# Design review: an antibody Fv against a DUF3127 domain-containing protein

The target was a DUF3127 domain-containing protein from Prevotellaceae.

Target sequence, possibly a single domain of the protein: MREYKVFKLLALRQGTSERTGQEWKSREVVLESTDEVMYPDLIVATLRGDWAENPDFKEGDIVEAGLSFFAHEKDGRWYNNVRIIKIDKR

Starting Fv, numbered sequentially along each chain: VH: QVQLVQSGAEVKKPGASVKVSCKAFGYTFTNYYMHWVRQAPGQGLEWVGWIMIYIGETRYAQKFQGRVTMTRDTSISTAYMELSRLRSDDTAVYYCARDDRSLGHALDSWGQGTMVTVSS VL: DIQMTQSPSSVSASVGDRVTIACQASQYIKTNLNWYQQRPGKAPQLLIYKASSLHSGVPSRFSGSGSGTDFTLTINSLQPEDFATYYCQQNLKLPATFGGGTKLEIK

Predicted structure:
Amino acid sequence: MREYKVFKLLALRQGTSERTGQEWKSREVVLESTDEVMYPDLIVATLRGDWAENPDFKEGDIVEAGLSFFAHEKDGRWYNNVRIIKIDKR
Amino acid sequence: QVQLVQSGAEVKKPGASVKVSCKAFGYTFTNYYMHWVRQAPGQGLEWVGWIMIYIGETRYAQKFQGRVTMTRDTSISTAYMELSRLRSDDTAVYYCARDDRSLGHALDSWGQGTMVTVSS
Amino acid sequence: DIQMTQSPSSVSASVGDRVTIACQASQYIKTNLNWYQQRPGKAPQLLIYKASSLHSGVPSRFSGSGSGTDFTLTINSLQPEDFATYYCQQNLKLPATFGGGTKLEIK
């Protein structure tokens, strides 16, 4: 768990899986480091499910977030993924 | 060839505001940060702040917080610094300087400077 | 704020001399230290970034070293065009801060 500032909440994306019929909800969140450094790091992380629809935090809030980092290959290219697995407003 | 061209010298009275412009040439303006650094006559360099051109995010040195505003107009590749409630110790040359992330955010290109004189 | 202390504040030297300028940070700054040259009446110009990396077009007689809190700029075989004021700058912690400058004068 690490402290971040919510820099940007991107638009909610949602739909229904054609394969499973299950509804899905997703939102990208741009998180900014809170260090007193010249150039805070920015990372785009994905919020899923009910939290993506109705986050209890907003742009400018300080949050504590746990992130999961993983990668997948497609056609010889590797892609990074960052998911929010836990997030609490401070 | 990277070039930063600043607006001309300004003479102001205490309590006024000044807005200095910095027009960028020869590179993709929105891909870089722009810094402002000032130098009082006969003195060293003092960092004022930066603006991340693409999104307009800013950071200011605490002593200027509340008096300085940095903006940009991407349609004309121009950055601005406005300093309000001027006092005599704001008399300085004000430089814009491009920050290149690939050089560890070093200031790799500087404008010619704009003299701002604050006197009664 | 991180204070940057340069020494000496001025130095008088001859063409061909080796000159060493020191810069000390009041806090650990890793290698986030840049060096700038300012000739009289001109804007500063970047010489060294990340403590030791030579900026494009800068003569190889300039070199930088150090990490943490103690940094050095060295000019080997001083040339007439090197008479200027030199500033170090840390850019790790907000706000960025410059040293007080070292004025290099010709003997």
């Amino acid at each position: 768990m690490r402290e971040y500032k919510v820099f940007k909440l991107l638009a909610l994306r949602q739909g229904t899986s054609e394969r499973t019929g299950q509804e899905w909800k997703s939102r990208e969140v741009v998180l900014e480091s809170t260090d007193e450094v010249m150039y805070p790091d920015l990372i785009v992380a994905t919020l899923r499910g009910d939290w993506a629809e109705n986050p209890d935090f907003k742009e400018g809030d300080i949050v504590e977030a746990g992130l999961s980092f993983f990668a997948h290959e497609k056609d010889g290219r590797w892609y990074n993924n960052v998911r929010i697995i836990k997030i609490d407003k401070r | 060839q990277v070039q930063l061209v600043q607006s001309g010298a300004e003479v102001k009275k205490p309590g006024a505001s000044v807005k200095v412009s910095c027009k960028a040439f020869g590179y993709t303006f929105t891909n870089y940060y722009m810094h402002w650094v000032r130098q009082a006559p006969g003195q060293g360099l003092e960092w004022v702040g930066w603006i991340m051109i693409y999104i307009g995010e800013t950071r200011y040195a605490q002593k200027f917080q509340g008096r300085v505003t940095m903006t940009r107009d991407t349609s004309i590749s121009t950055a601005y610094m406005e300093l309000s409630r001027l006092r005599s110790d704001d008399t300085a040359v004000y430089y814009c300087a491009r920050d290149d992330r690939s050089l560890g955010h070093a200031l790799d290109s500087w404008g010619q400077g704009t003299m701002v004189t604050v006197s009664s | 704020d991180i204070q940057m202390t340069q020494s000496p504040s001025s130095v008088s030297a001859s063409v061909g001399d080796r000159v060493t300028i020191a810069c000390q940070a009041s806090q650990y700054i890793k290698t986030n230290l840049n060096w700038y040259q300012q000739r009289p009446g001109k804007a500063p110009q970047l010489l060294i970034y990340k403590a030791s990396s030579l900026h494009s077009g800068v003569p190889s007689r300039f070199s930088g070293s150090g990490s943490g809190t103690d940094f050095t700029l060295t000019i080997n075989s001083l040339q007439p065009e090197d008479f200027a004021t030199y500033y170090c700058q840390q850019n790790l912690k907000l706000p960025a801060t410059f040293g007080g400058g070292t004025k290099l004068e010709i003997k």

All structures here were modeled, and all binding outcomes were predicted from them rather than measured.

## Around the target's Met38 and Tyr39

The first variant made the heavy-chain swap p.Asp99Gly in CDR-H3, where the aspartate had hydrogen-bonded to target Tyr39 and rested against it. It was predicted to bind about as well as the starting design, which remained the incumbent. Glycine made no lasting contact, and heavy-chain Arg59 now lay near the like-charged target Lys5. The aspartate's hydrogen bond seemed to bring little net benefit.

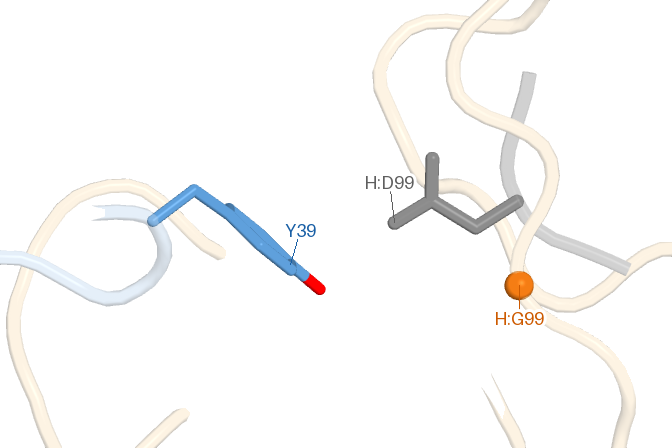
Heavy-chain p.Asp99Gly, with the old side chain in gray, the new residue in orange and target Tyr39 in blue. These views use one predicted model apiece and draw its polar contacts as dashes; a bond that most other predictions lack is treated as absent in the text.

Next, heavy-chain p.His35Tyr + p.Glu57Arg was combined with light-chain p.Ala96Leu. In the binder, His35 of CDR-H1 had hydrogen-bonded to target Tyr39, Glu57 of CDR-H2 had touched target Phe7 near target Glu32, and Ala96 of CDR-L3 had touched target Met38. With these swaps, predicted binding was down against the incumbent. The complex could not be modeled reliably, so no contacts explained the loss and no single swap could be blamed.

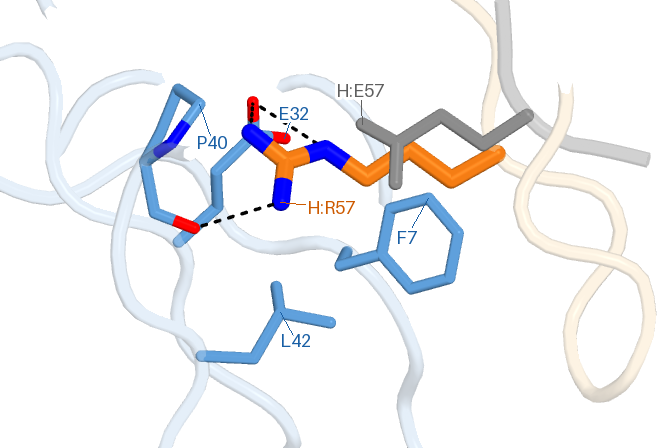
Heavy-chain p.Glu57Arg, with target Phe7, Glu32, Pro40 and Leu42.

Light-chain p.Leu94Lys changed a CDR-L3 residue that had leaned on target Met38 and shared a backbone-to-backbone hydrogen bond with target Glu36. The variant's affinity was estimated to be close to the incumbent's, and it was not kept. Lysine preserved both contacts, though heavy-chain Glu57 lost touch with target Phe7. The tolerance probably arose because a main-chain bond asks little of the side chain.

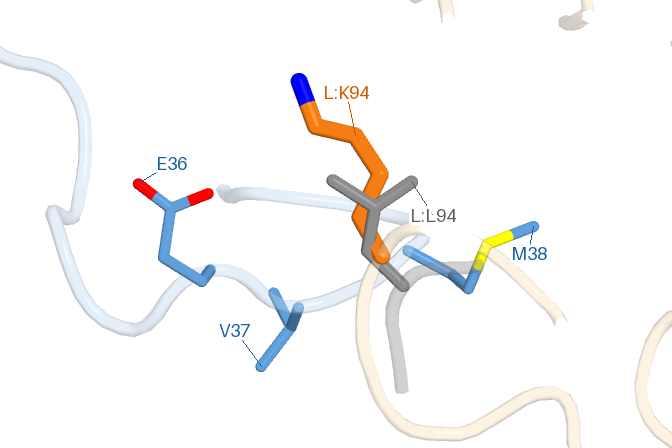
Light-chain p.Leu94Lys, with target Glu36, Val37 and Met38.

## CDR-H2 and the target's Phe7 and Glu32

Heavy-chain p.Glu57Gln replaced the glutamate that had lain against target Phe7, its negative charge near that of target Glu32. The variant was predicted to bind more avidly than the incumbent and took its place. Glutamine kept the Phe7 contact, reached target Leu42 and hydrogen-bonded to Glu32, while heavy-chain Trp50 gained contact with target Pro40. An amide is about the size of a carboxylate but is neutral and can donate hydrogen bonds, so the swap probably turned a repulsion into an attraction.

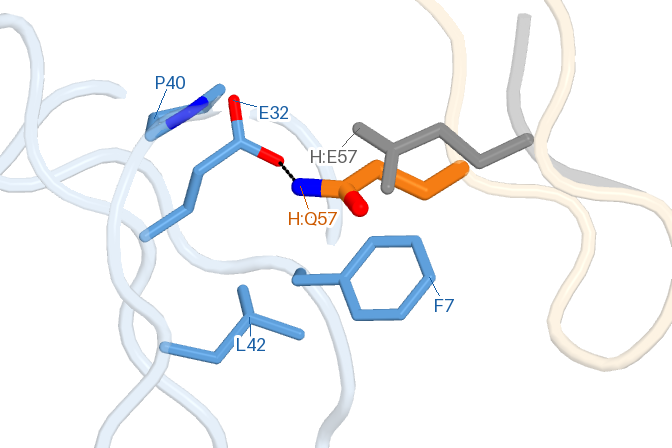
Heavy-chain p.Glu57Gln, with target Phe7, Glu32, Pro40 and Leu42.

Heavy-chain p.Gln57Ile then put a hydrocarbon in place of the glutamine that had bonded to target Glu32 and touched target Phe7 and Leu42. Computed binding went down, and glutamine stayed. Isoleucine touched the same target residues but made no hydrogen bond, suggesting that packing alone could not replace the polar partnership.

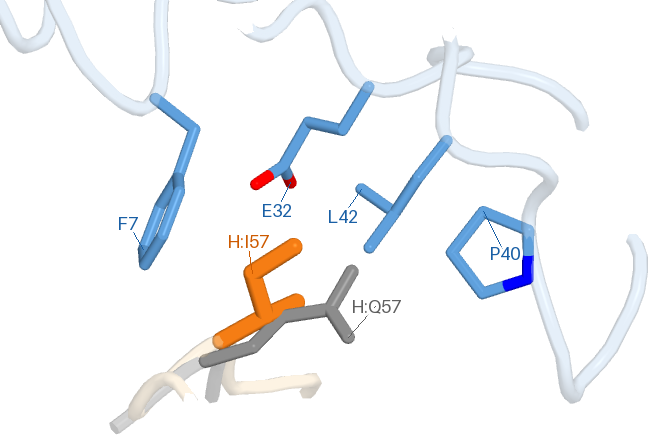
Heavy-chain p.Gln57Ile, with target Phe7, Glu32, Pro40 and Leu42.

Nearby in CDR-H2, heavy-chain p.Ile55Leu altered another residue that had rested on target Phe7. Estimated affinity was close to that of the incumbent, which was retained. Leucine met the same ring, which apparently accepted either of these equally sized aliphatic side chains.

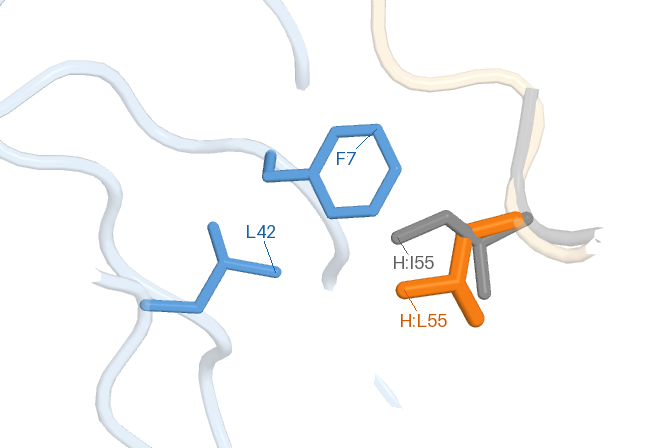
Heavy-chain p.Ile55Leu, with target Phe7 and Leu42.

## The target loop and its flank

Heavy-chain p.Tyr33Phe + p.Asp99Glu came together with light-chain p.Pro95Ile. The binder's Tyr33, in CDR-H1, had packed against target Tyr39, its Asp99 had hydrogen-bonded to that residue, and its Pro95, in CDR-L3, had only grazed target Met38. The variant was predicted to bind far less avidly than the incumbent and was dropped. No dependable placement on the target emerged, leaving the cause and each swap's share unknown.

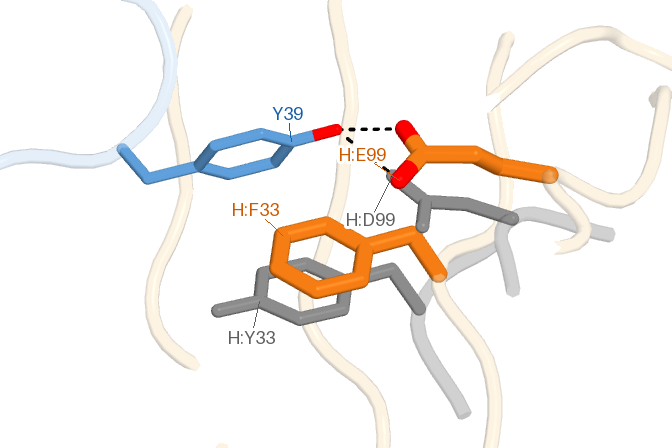
Heavy-chain p.Tyr33Phe + p.Asp99Glu, with target Tyr39.

Heavy-chain p.Arg59Lys exchanged one positive CDR-H2 residue for another. The arginine had formed a salt bridge with target Glu32, hydrogen-bonded to the backbone of target Ser33 and touched target Pro40. Predicted binding was up, and this variant became the incumbent. Lysine kept the salt bridge and the Pro40 contact but not the backbone bond, and heavy-chain Trp50 lost its own contact with Pro40. These changes did not explain the gain, although the slimmer side chain may have fitted more easily.

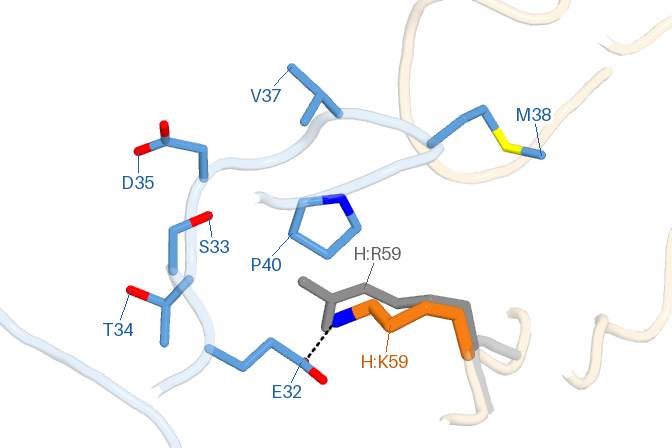
Heavy-chain p.Arg59Lys, with target residues including Glu32, Ser33, Met38 and Pro40.

Light-chain p.Leu94Ser shortened a residue that by then had lain along target Glu36, Val37 and Met38 while bonding to the Glu36 backbone. Affinity was estimated to be near the incumbent's, and leucine stayed. Serine retained the backbone bond and the Met38 contact. Heavy-chain Trp50 regained target Pro40, while heavy-chain Lys59 met target Met38 and lost its salt bridge. Either these shifts offset one another or none mattered much.

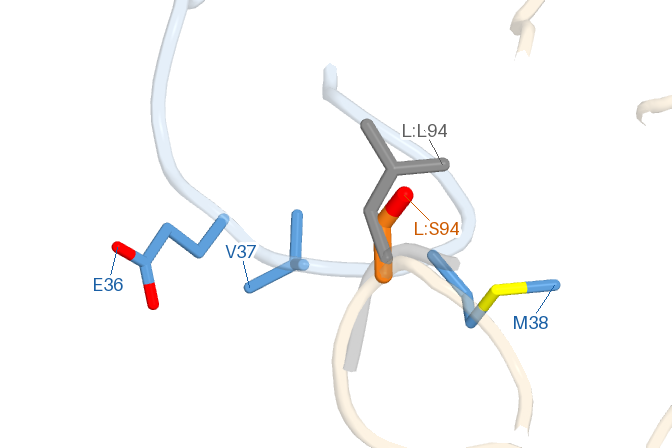
Light-chain p.Leu94Ser, with target Glu36, Val37 and Met38.

The next variant carried heavy-chain p.Tyr33Arg + p.Met52Asn + p.Thr58Ile. The tyrosine had packed against target Tyr39, whereas the methionine and threonine, both in CDR-H2, had made no consistent contact. It was predicted to bind more avidly than the incumbent, and all three swaps were carried forward. Arginine still lay against target Tyr39, the other two remained without stable contacts, and light-chain Leu94 lost touch with target Met38. Arginine can pair favorably with an aromatic ring, and the other swaps might have adjusted CDR-H2, but none was tested alone and the contacts did not settle the credit.

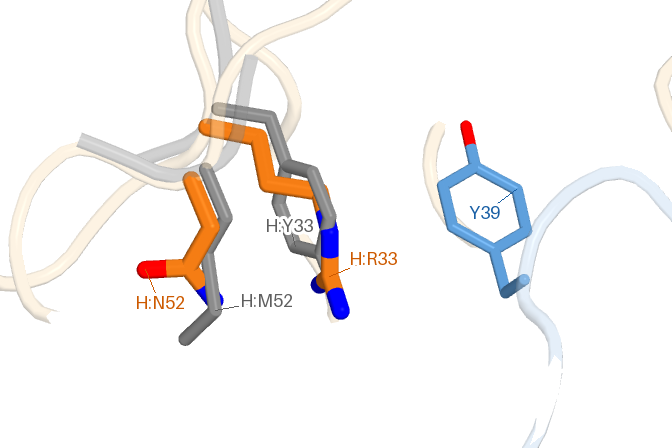
Heavy-chain p.Tyr33Arg + p.Met52Asn, with target Tyr39.

## The target's Phe7 and Leu42 patch

Heavy-chain p.Gln57Val replaced the glutamine that had spanned target Phe7 and Leu42 and bonded to target Glu32. Modeled binding was sharply down against the incumbent, and the swap was discarded. Valine reached only Phe7. Like isoleucine it lacked the hydrogen bond, and losing Leu42 as well plausibly deepened the penalty, though the two were tried in different backgrounds.

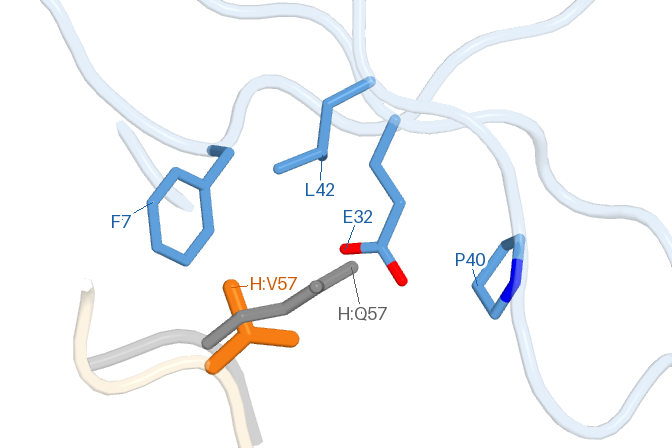
Heavy-chain p.Gln57Val, with target Phe7, Glu32, Pro40 and Leu42.

Heavy-chain p.Ile55Thr placed a smaller, more polar residue where isoleucine had met target Phe7. The variant's affinity was estimated to be lower than the incumbent's, so isoleucine stayed. Threonine still touched the ring but probably offered it less nonpolar surface.

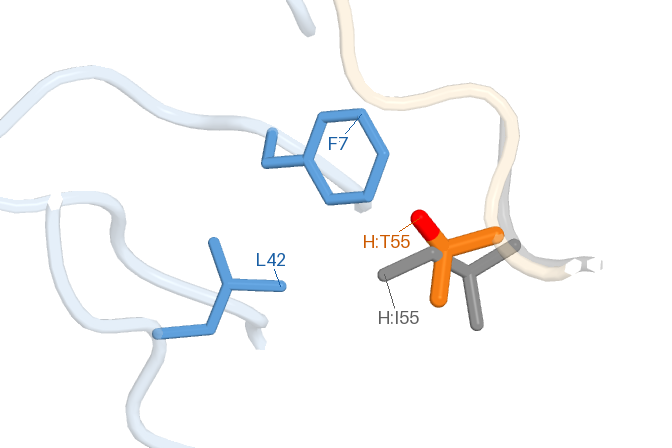
Heavy-chain p.Ile55Thr, with target Phe7 and Leu42.

## The CDRs facing target Tyr39 and Phe7

Heavy-chain p.His35Ile removed the histidine that had hydrogen-bonded to target Tyr39. This variant was predicted to bind far less avidly than the incumbent and was set aside. Isoleucine found no stable contact, although light-chain Leu94 again touched target Met38. Because the swap was made alone, it pointed to the histidine's hydrogen bond as an important anchor.

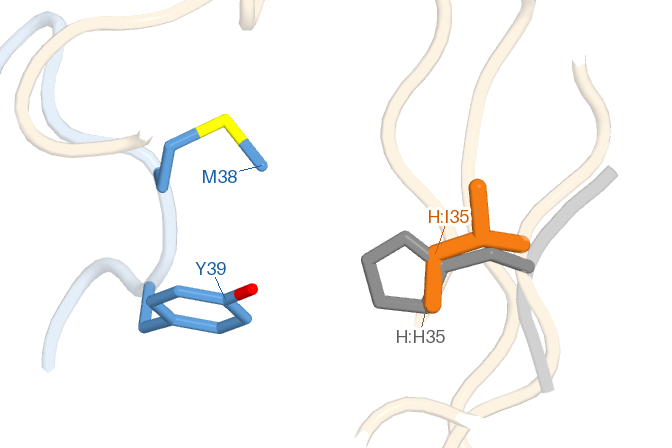
Heavy-chain p.His35Ile, with target Met38 and Tyr39.

Heavy-chain p.Gly56Leu added a side chain at a CDR-H2 position that had only brushed target Phe7. Predicted binding was flat, and the incumbent stood. Leucine likewise scarcely reached the ring, so its bulk probably lay outside the interface. Elsewhere, heavy-chain Lys59 approached the like-charged target Lys5, and light-chain Leu94 regained target Met38.

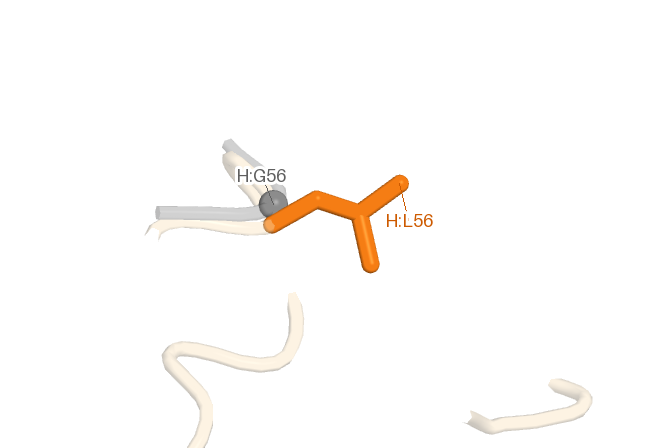
Heavy-chain p.Gly56Leu, with no target residue near enough to be drawn.

Heavy-chain p.Arg33Lys + p.Asp99Glu was paired with light-chain p.Ala96Val. The arginine and aspartate had both touched target Tyr39, the aspartate also hydrogen-bonding to it, and the alanine had met target Met38. Affinity was estimated to be far below that of the incumbent, which was kept. Modeling gave no trustworthy arrangement from which to read contacts. Crowding of the target loop by glutamate or valine was possible, but neither was isolated.

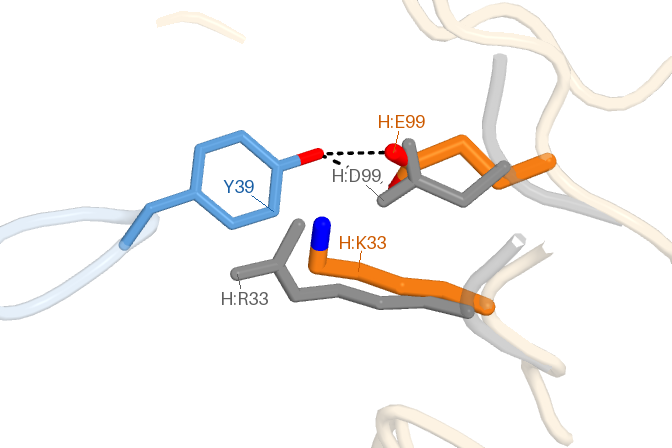
Heavy-chain p.Arg33Lys + p.Asp99Glu, with target Tyr39.

Heavy-chain p.Ile55Trp introduced a large aromatic group where isoleucine had rested on target Phe7. The variant was expected to bind less avidly than the incumbent and was not adopted. Tryptophan kept the contact, so the contacts alone did not explain the decline. Taken with leucine and threonine, it suggested a preference for a medium-sized aliphatic group.

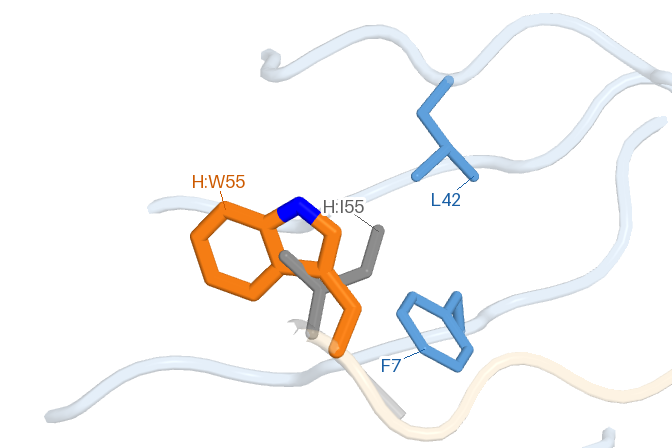
Heavy-chain p.Ile55Trp, with target Phe7 and Leu42.

Heavy-chain p.Gln57Ser + p.Asp99Gly was joined by light-chain p.Leu94Ser. The glutamine had engaged target Phe7, Glu32 and Leu42, the aspartate had held target Tyr39, and the leucine had touched target Glu36 and Val37 alongside its backbone bond. Computed binding was steeply down, leaving the incumbent in place.

Heavy-chain Ser57 touched only target Phe7 and heavy-chain Gly99 had no lasting contact, while light-chain Ser94 kept the backbone bond and met target Met38. Heavy-chain His35 now touched target Tyr39 without hydrogen-bonding, and heavy-chain Lys59 traded its salt bridge for contact with target Met38. Suspicion fell on p.Gln57Ser, since the other swaps had each been neutral in earlier backgrounds, but a combined effect could not be excluded.

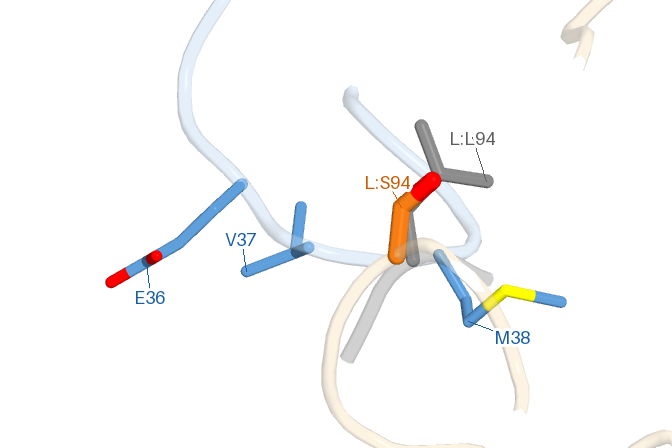
Light-chain p.Leu94Ser, with target Glu36, Val37 and Met38.

## The interface as a whole

The best design carried heavy-chain p.Tyr33Arg + p.Met52Asn + p.Glu57Gln + p.Thr58Ile + p.Arg59Lys and an unchanged light chain. It was predicted to bind far better than the starting Fv, with moderate confidence in the modeled interface.

Its sequence was: VH: QVQLVQSGAEVKKPGASVKVSCKAFGYTFTNYRMHWVRQAPGQGLEWVGWINIYIGQIKYAQKFQGRVTMTRDTSISTAYMELSRLRSDDTAVYYCARDDRSLGHALDSWGQGTMVTVSS VL: DIQMTQSPSSVSASVGDRVTIACQASQYIKTNLNWYQQRPGKAPQLLIYKASSLHSGVPSRFSGSGSGTDFTLTINSLQPEDFATYYCQQNLKLPATFGGGTKLEIK

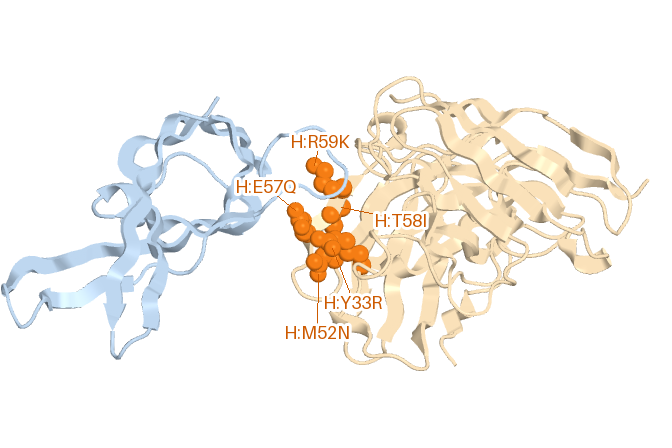
The whole final complex, with the target in pale blue, the binder in pale orange and side chains that differ from the start as orange spheres.

The predictions favored a binder that held both the target's Glu36 to Pro40 loop and the neighboring strands. At target Tyr39 they favored a hydrogen-bonding histidine at heavy-chain position 35, accompanied by heavy-chain Arg33, Trp50, Asp99 and His105. Target Met38 lay against heavy-chain Trp47 and Trp50 and light-chain Ala96, with its backbone bonded to heavy-chain Trp50 and light-chain Leu92. The binder's Trp47, Trp50, His105 and Leu92 were never varied, so their roles rested on modeled contacts alone. Light-chain position 94 bonded through its backbone and accepted leucine, lysine or serine.

On the strands, the predictions favored glutamine at heavy-chain position 57, long enough to reach target Phe7 and Leu42 and able to hydrogen-bond to target Glu32. They also preferred lysine to arginine at heavy-chain position 59, and isoleucine or leucine at heavy-chain position 55.

Within the heavy chain, they argued against an acidic, short or purely hydrophobic residue at position 57, a small polar or very bulky one at 55, and loss of the histidine at 35. Enlarging heavy-chain Asp99 or light-chain Ala96 also warranted caution, since every variant that did so had weaker predicted binding, though always in company with other swaps.